# Minibinder variants against a Paraburkholderia transglycosylase

The target is a transglycosylase SLT domain-containing protein from Paraburkholderia.

Target sequence: MIERFRTTSMSSQNAHLHRPIKTAKHAWREKSSSVVPPSVQSALREAMRAENVSDADFNDLLWIMAQESAGIINTRNGASTARGLFQLLRAQYGLNPRGEASFGDAKEECQGGIRYIDGRYHSAHSTRSFWQYHHWY

Starting binder sequence: QLSKKELVKFFKSLMDAYDNDSSITIEAVKETIKTKLEENGYSEKFISKIEFAISFNAGDADAIKHPLVRVANVYFANQ

All structures and outcomes here are computed predictions, and none has been checked by experiment.

## Step 1: F56D

Should we expect F56D to leave binding to the target intact, or change it?

The prediction is a change for the worse. In helix 3, the binder's Phe56 nestles against the target's Arg120, Tyr121, Phe130 and Trp136, and its backbone hydrogen-bonds to Arg120. With aspartate, the binder cannot be placed reliably, probably because a small, charged group suits this largely aromatic patch poorly. The starting sequence remains the working design.

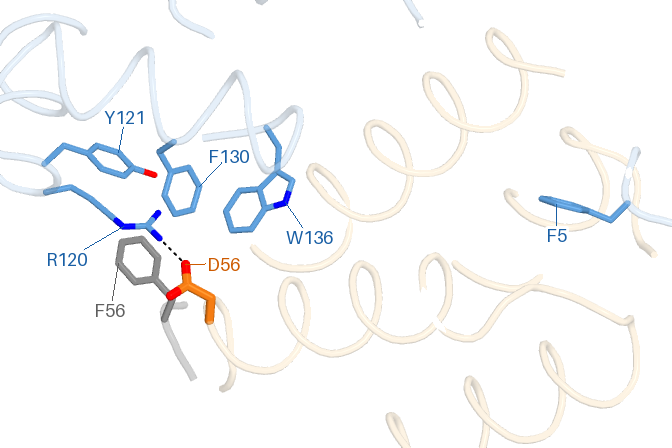
F56D near target Arg120, Tyr121, Phe130 and Trp136, with the old side chain gray, the new one orange and target residues blue. Only one of the repeated predictions is pictured each time, with dashes for its possible hydrogen bonds; the discussion ignores those that don't recur across predictions.

## Step 2: R70Y

How does R70Y change affinity for the target?

It is predicted to lower it sharply. The binder's Arg70, in helix 4, hydrogen-bonds to the backbone of target Thr8 and His135 and lies against His135 and Trp136. Tyrosine leaves the binding mode uncertain, perhaps because its rigid ring cannot reproduce those polar contacts. Arg70 stays.

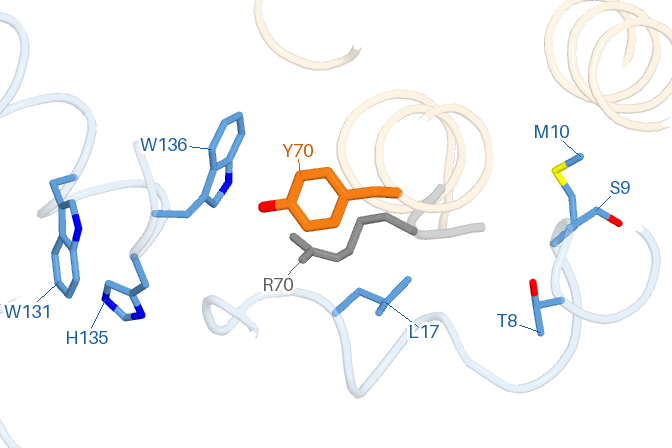
R70Y near target Thr8, Trp131, His135 and Trp136.

## Step 3: L14V

For the L14V variant, in which direction does binding move, if at all?

Upward: predicted binding improves greatly. Neither leucine nor valine at this helix 1 position keeps steady contact with the target. The binder shifts, however, bringing its Val69 against target Ala79, while its Arg70 loses the hydrogen bond to the backbone of target His135. The benefit is presumably indirect, perhaps through how the binder's helices fit together. L14V enters the working design.

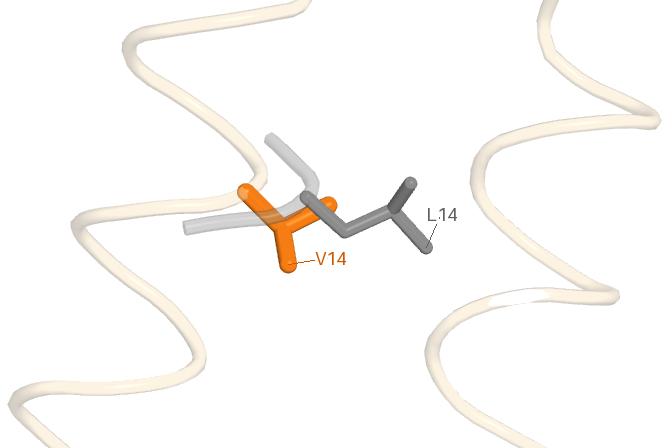
L14V, with no target residue near enough to be drawn.

## Step 4: F56D

Suppose F56D is present alongside Val14. Does this make a poorer binder?

Yes, a far poorer one is predicted. The binder's Asp56 forms a salt bridge with target Arg120, hydrogen-bonds to Thr8 and touches Trp136, but lacks phenylalanine's contacts with Tyr121 and Phe130. The binder also moves, and among other changes its His66 trades target Ser80 for Glu68. The new polar bonds apparently cannot replace the aromatic packing, and Phe56 stays.

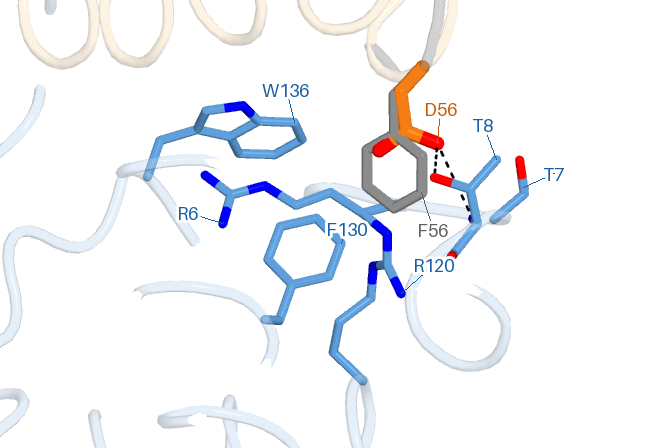
F56D near target Thr8, Arg120, Phe130 and Trp136, with the old binder laid onto the new pose.

## Step 5: D62R

Should D62R leave binding intact, or change it?

It is expected to change it, much for the worse. The binder's Asp62, in helix 4, hydrogen-bonds to both the backbone and side chain of target Thr81. The arginine variant has no dependable placement. A short hydrogen-bond acceptor probably fits this loop in a way that a long, positive donor cannot. The mutation is dropped.

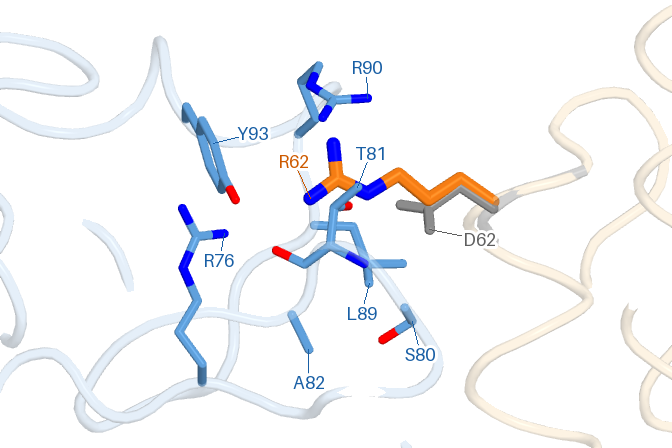
D62R laid onto the earlier pose, near target Ser80, Thr81 and Arg90.

## Step 6: P67L

What does P67L do to affinity?

It lowers the computed affinity greatly. The binder's Pro67, in helix 4, rests on target Trp136, whereas leucine yields no trustworthy complex. Proline rings often sit well on aromatic faces and also restrict the backbone, so either property may matter here. Pro67 is retained.

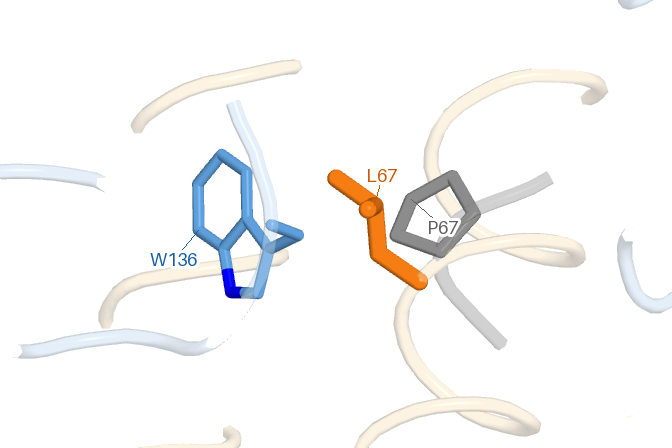
P67L beside target Trp136.

## Step 7: N57E

Which way, if either, does binding go with N57E?

Downward: modelled binding deteriorates badly. The binder's Asn57, in helix 3, only grazes target Arg120 and Trp136, yet with glutamate the binder's position becomes unclear. Such light contacts do not explain so large a loss, though evidently a nearby arginine is no guarantee that an acid will help. Asn57 stays.

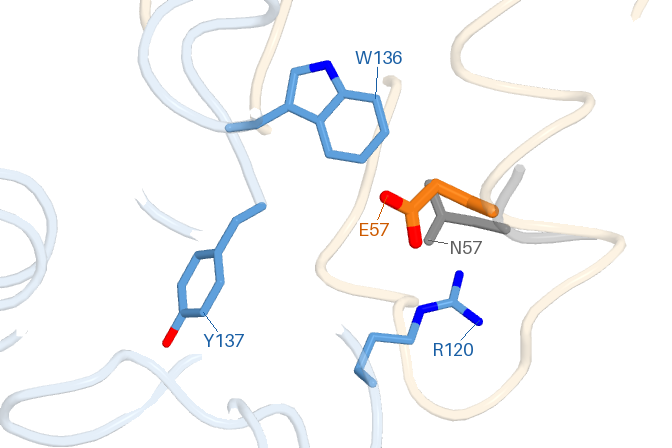
N57E laid onto the earlier pose, near target Arg120, Trp136 and Tyr137.

## Step 8: V71I

Suppose V71I is present. Does the design become a poorer binder?

Yes, it is predicted to be much poorer. In helix 4, the binder's Val71 hardly reaches target Trp136, while isoleucine makes fuller contact. The binder shifts, though, and its Asn78 loses a hydrogen bond to the backbone of target Trp28. The extra bulk may push the helix out of its preferred position. The working design keeps Val71.

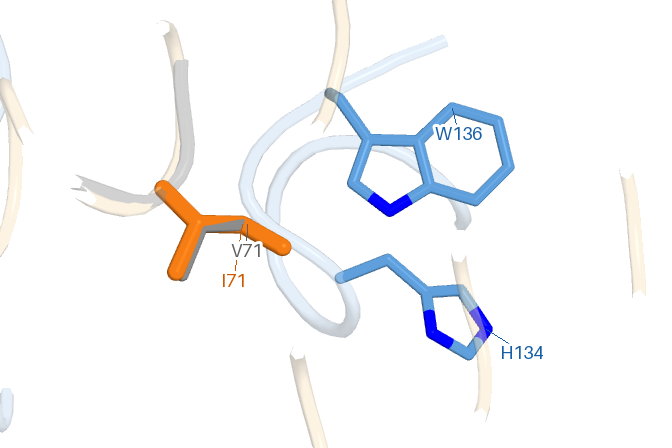
V71I near target His134 and Trp136, with the old binder laid onto the new pose.

## Step 9: N78M

Should we expect N78M to preserve binding, or alter it?

Expect a large change for the worse. The binder's Asn78, at the end of helix 4, hydrogen-bonds to the backbone of target Trp28. Methionine has no side-chain amide to make that bond, which may be why no reliable bound arrangement emerges. The mutation is set aside.

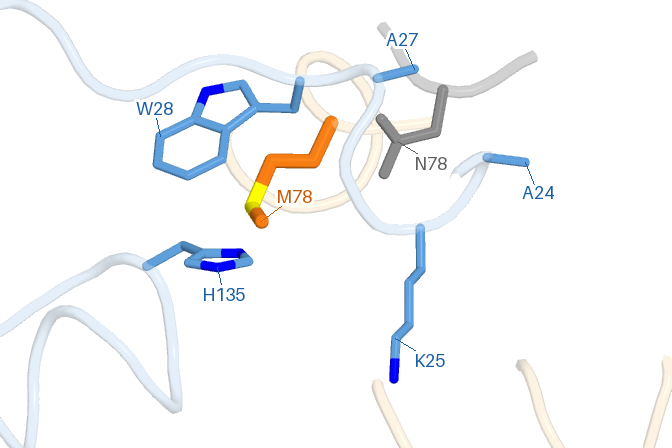
N78M laid onto the earlier pose, near target Ala27, Trp28 and His135.

## Step 10: K65F

How does K65F affect affinity for the target?

It is predicted to raise it greatly. The binder's Lys65, in helix 4, merely brushes target Ala79, whereas phenylalanine lies against both Ala79 and Ser80. These small loop residues probably offer a surface that a flat ring covers better than a flexible, charged chain does. K65F joins L14V in the working design.

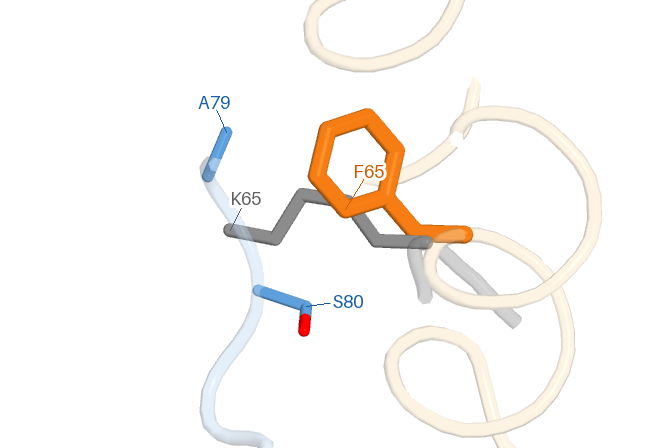
K65F beside target Ala79 and Ser80.

## Step 11: R70Q

For R70Q, what is the direction of any change in binding?

There is no clear direction: predicted binding stays about the same. In the working design, Arg70 now forms a salt bridge with target Glu68 and leans on Trp136. Glutamine keeps the Trp136 contact and hydrogen-bonds to the backbone of target His135, which seems to offset the lost salt bridge. Arg70 is carried forward.

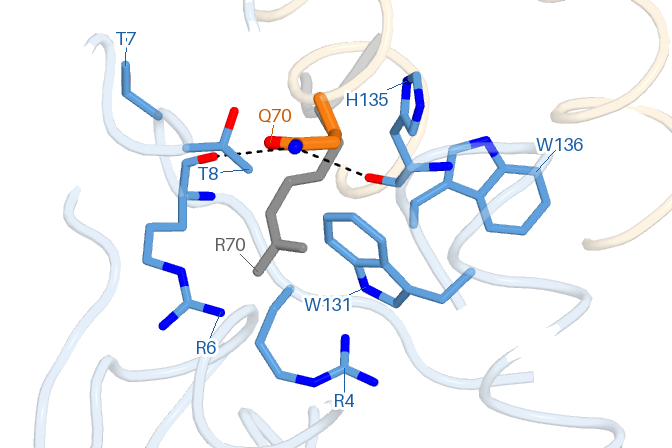
R70Q near target Trp131, His135 and Trp136.

## Step 12: Q79Y

With Q79Y in place, is this a poorer binder?

Yes, the prediction is a poorer one. Gln79, the binder's last residue, has no lasting contact with the target, and tyrosine only skims target Lys25. The contacts offer no clear reason for the decline. Gln79 stays.

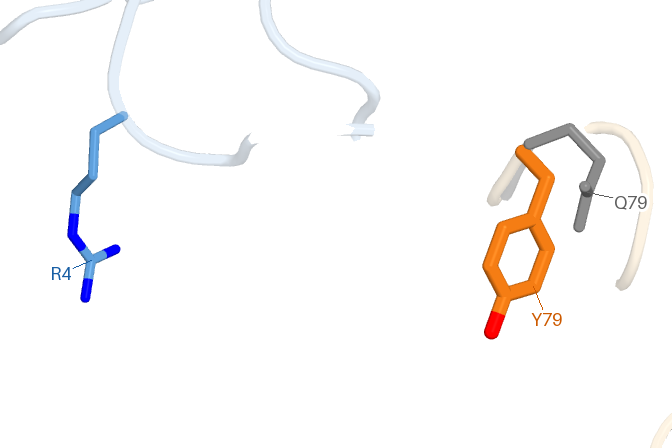
Q79Y shown with target Arg4.

## Step 13: A63F

Is A63F expected to leave binding intact, or change it?

It changes predicted binding for the worse. The binder's Ala63, in helix 4, scarcely meets target Leu89, while phenylalanine presses against Leu89, Ala91 and Gln92. The binder shifts too, bringing its Asn57 against target Trp136. Making room for the ring may cost more than the added contacts return. Ala63 is kept.

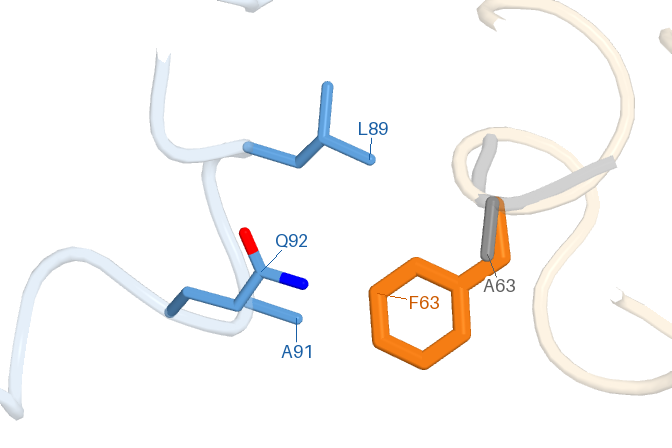
A63F beside target Leu89, Ala91 and Gln92.

## Step 14: F56D

How does F56D change affinity now that the binder carries Val14 and Phe65?

It lowers the modelled affinity sharply. The binder's Phe56 still sits among target Arg120, Tyr121, Phe130 and Trp136, and the aspartate variant cannot be positioned with confidence. The ring at binder position 65 apparently cannot stand in for this one. The mutation is again discarded.

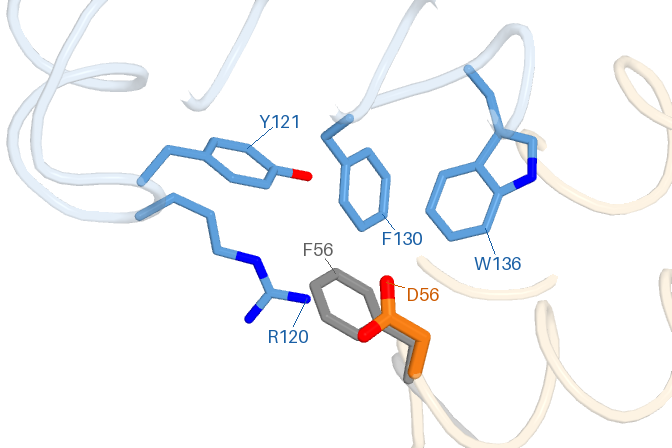
F56D laid onto the earlier pose, near target Arg120, Tyr121, Phe130 and Trp136.

## Step 15: E31K

In which direction, if any, does E31K move binding?

Neither up nor down: computed binding is about the same. Binder position 31 lies in helix 2 and makes no persistent target contact as glutamate or lysine, which probably explains why reversing its charge matters little. The working design keeps Glu31.

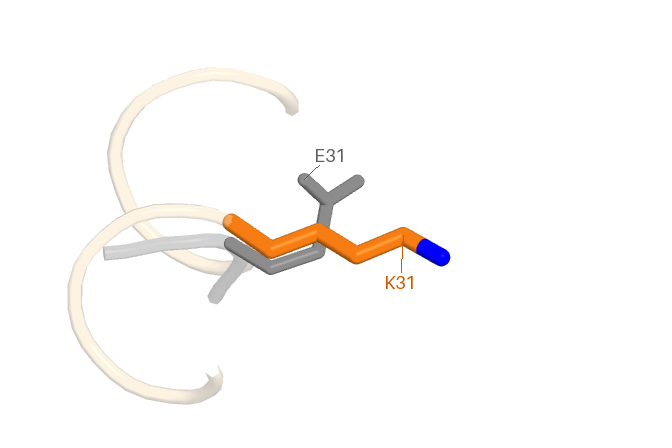
E31K, with no target residue within drawing range.

## Step 16: H66N

Suppose the design carries H66N. Does it bind more poorly?

Yes, far more poorly, by prediction. The binder's His66, in helix 4, hydrogen-bonds to target Ser80 and fits against Ser80 and Leu89. With asparagine, the complex is poorly defined. An amide can form hydrogen bonds, but may lack the reach and packing surface of the ring. His66 stays.

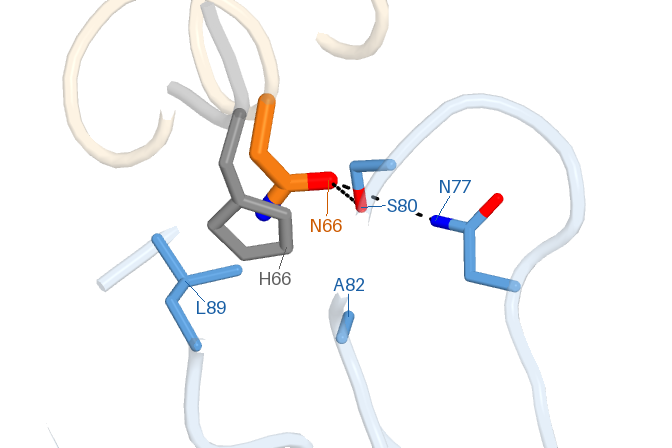
H66N near target Asn77, Ser80, Ala82 and Leu89.

## Step 17: H66W

Should H66W leave binding as it is, or change it?

It is predicted to change it, greatly for the worse. Where the binder's His66 meets target Ser80 and Leu89, tryptophan gives no convincing arrangement. Since both a smaller amide and a larger ring fare badly, the site probably depends on histidine's particular size and hydrogen-bond geometry. The mutation is dropped.

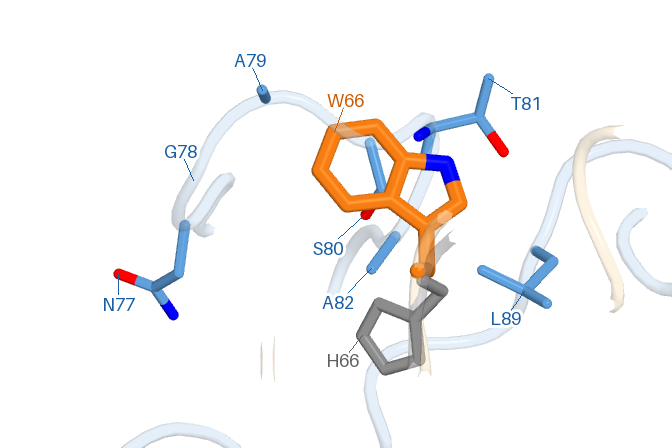
H66W laid onto the earlier pose, near target Ala79, Ser80 and Leu89.

## Step 18: R70K

What happens to affinity with R70K?

Predicted affinity falls steeply. The binder's Arg70 pairs with target Glu68 and lies against Trp136, but the lysine variant finds no reliable placement despite keeping the charge. Given that neutral glutamine is tolerated, a flat, hydrogen-bonding end group may matter more than charge. Arg70 remains.

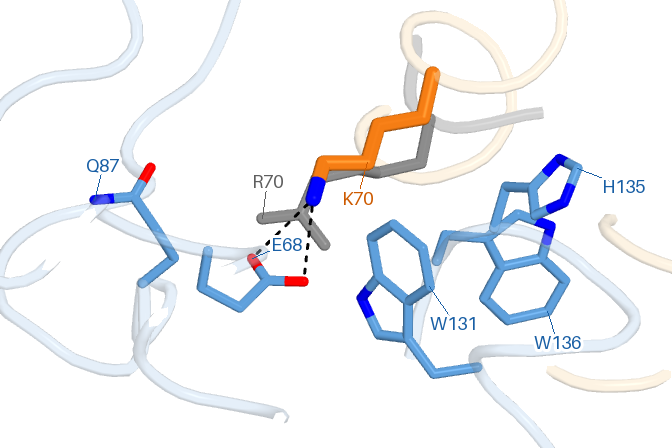
R70K near target Glu68, His135 and Trp136.

## Step 19: R70L

For the R70L variant, which way does binding move, if at all?

Downward: predicted binding deteriorates severely. Leucine at binder position 70 can make neither arginine's salt bridge to target Glu68 nor glutamine's bond to the backbone of target His135, and its contacts are uncertain. Hydrophobic bulk alone seems insufficient here. The working design is unchanged.

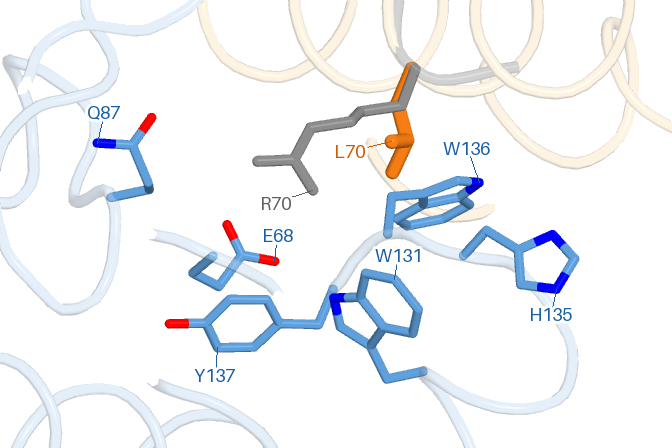
R70L laid onto the earlier pose, near target Glu68, His135 and Trp136.

## What this target wants from a binder

The best design overall carries L14V and K65F. It is predicted to bind far better than the start, with a confidently modelled interface.

Final binder sequence: QLSKKELVKFFKSVMDAYDNDSSITIEAVKETIKTKLEENGYSEKFISKIEFAISFNAGDADAIFHPLVRVANVYFANQ

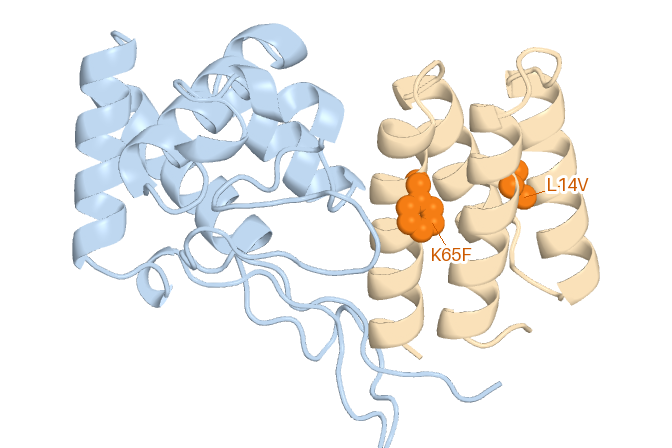
The final complex, with the target pale blue, the binder pale orange and the side chains from L14V and K65F as orange spheres.

The predictions favor nonpolar cover for the target's aromatic patch around Phe130 and Trp136. The binder's Phe52, Ala53, Phe56 and Pro67 supply it, with the variants supporting an aromatic ring at 56 and proline at 67. Along the target loop from Ala79 to Thr81, they favor a short acceptor at binder position 62, phenylalanine at 65 and histidine at 66.

Binder position 70 does best with a flat, polar end group, from arginine or glutamine. Farther along, the binder's Val74 meets target Trp28 and His135, and an amide at 78 bonds to the backbone of Trp28. Away from the interface, valine is preferred over leucine at binder position 14.

The predictions argue against aspartate at 56, glutamate at 57, arginine at 62, methionine at 78, and tyrosine, lysine or leucine at 70. They also disfavor the larger side chains tried at binder positions 63, 71 and 79, even where those touch more of the target.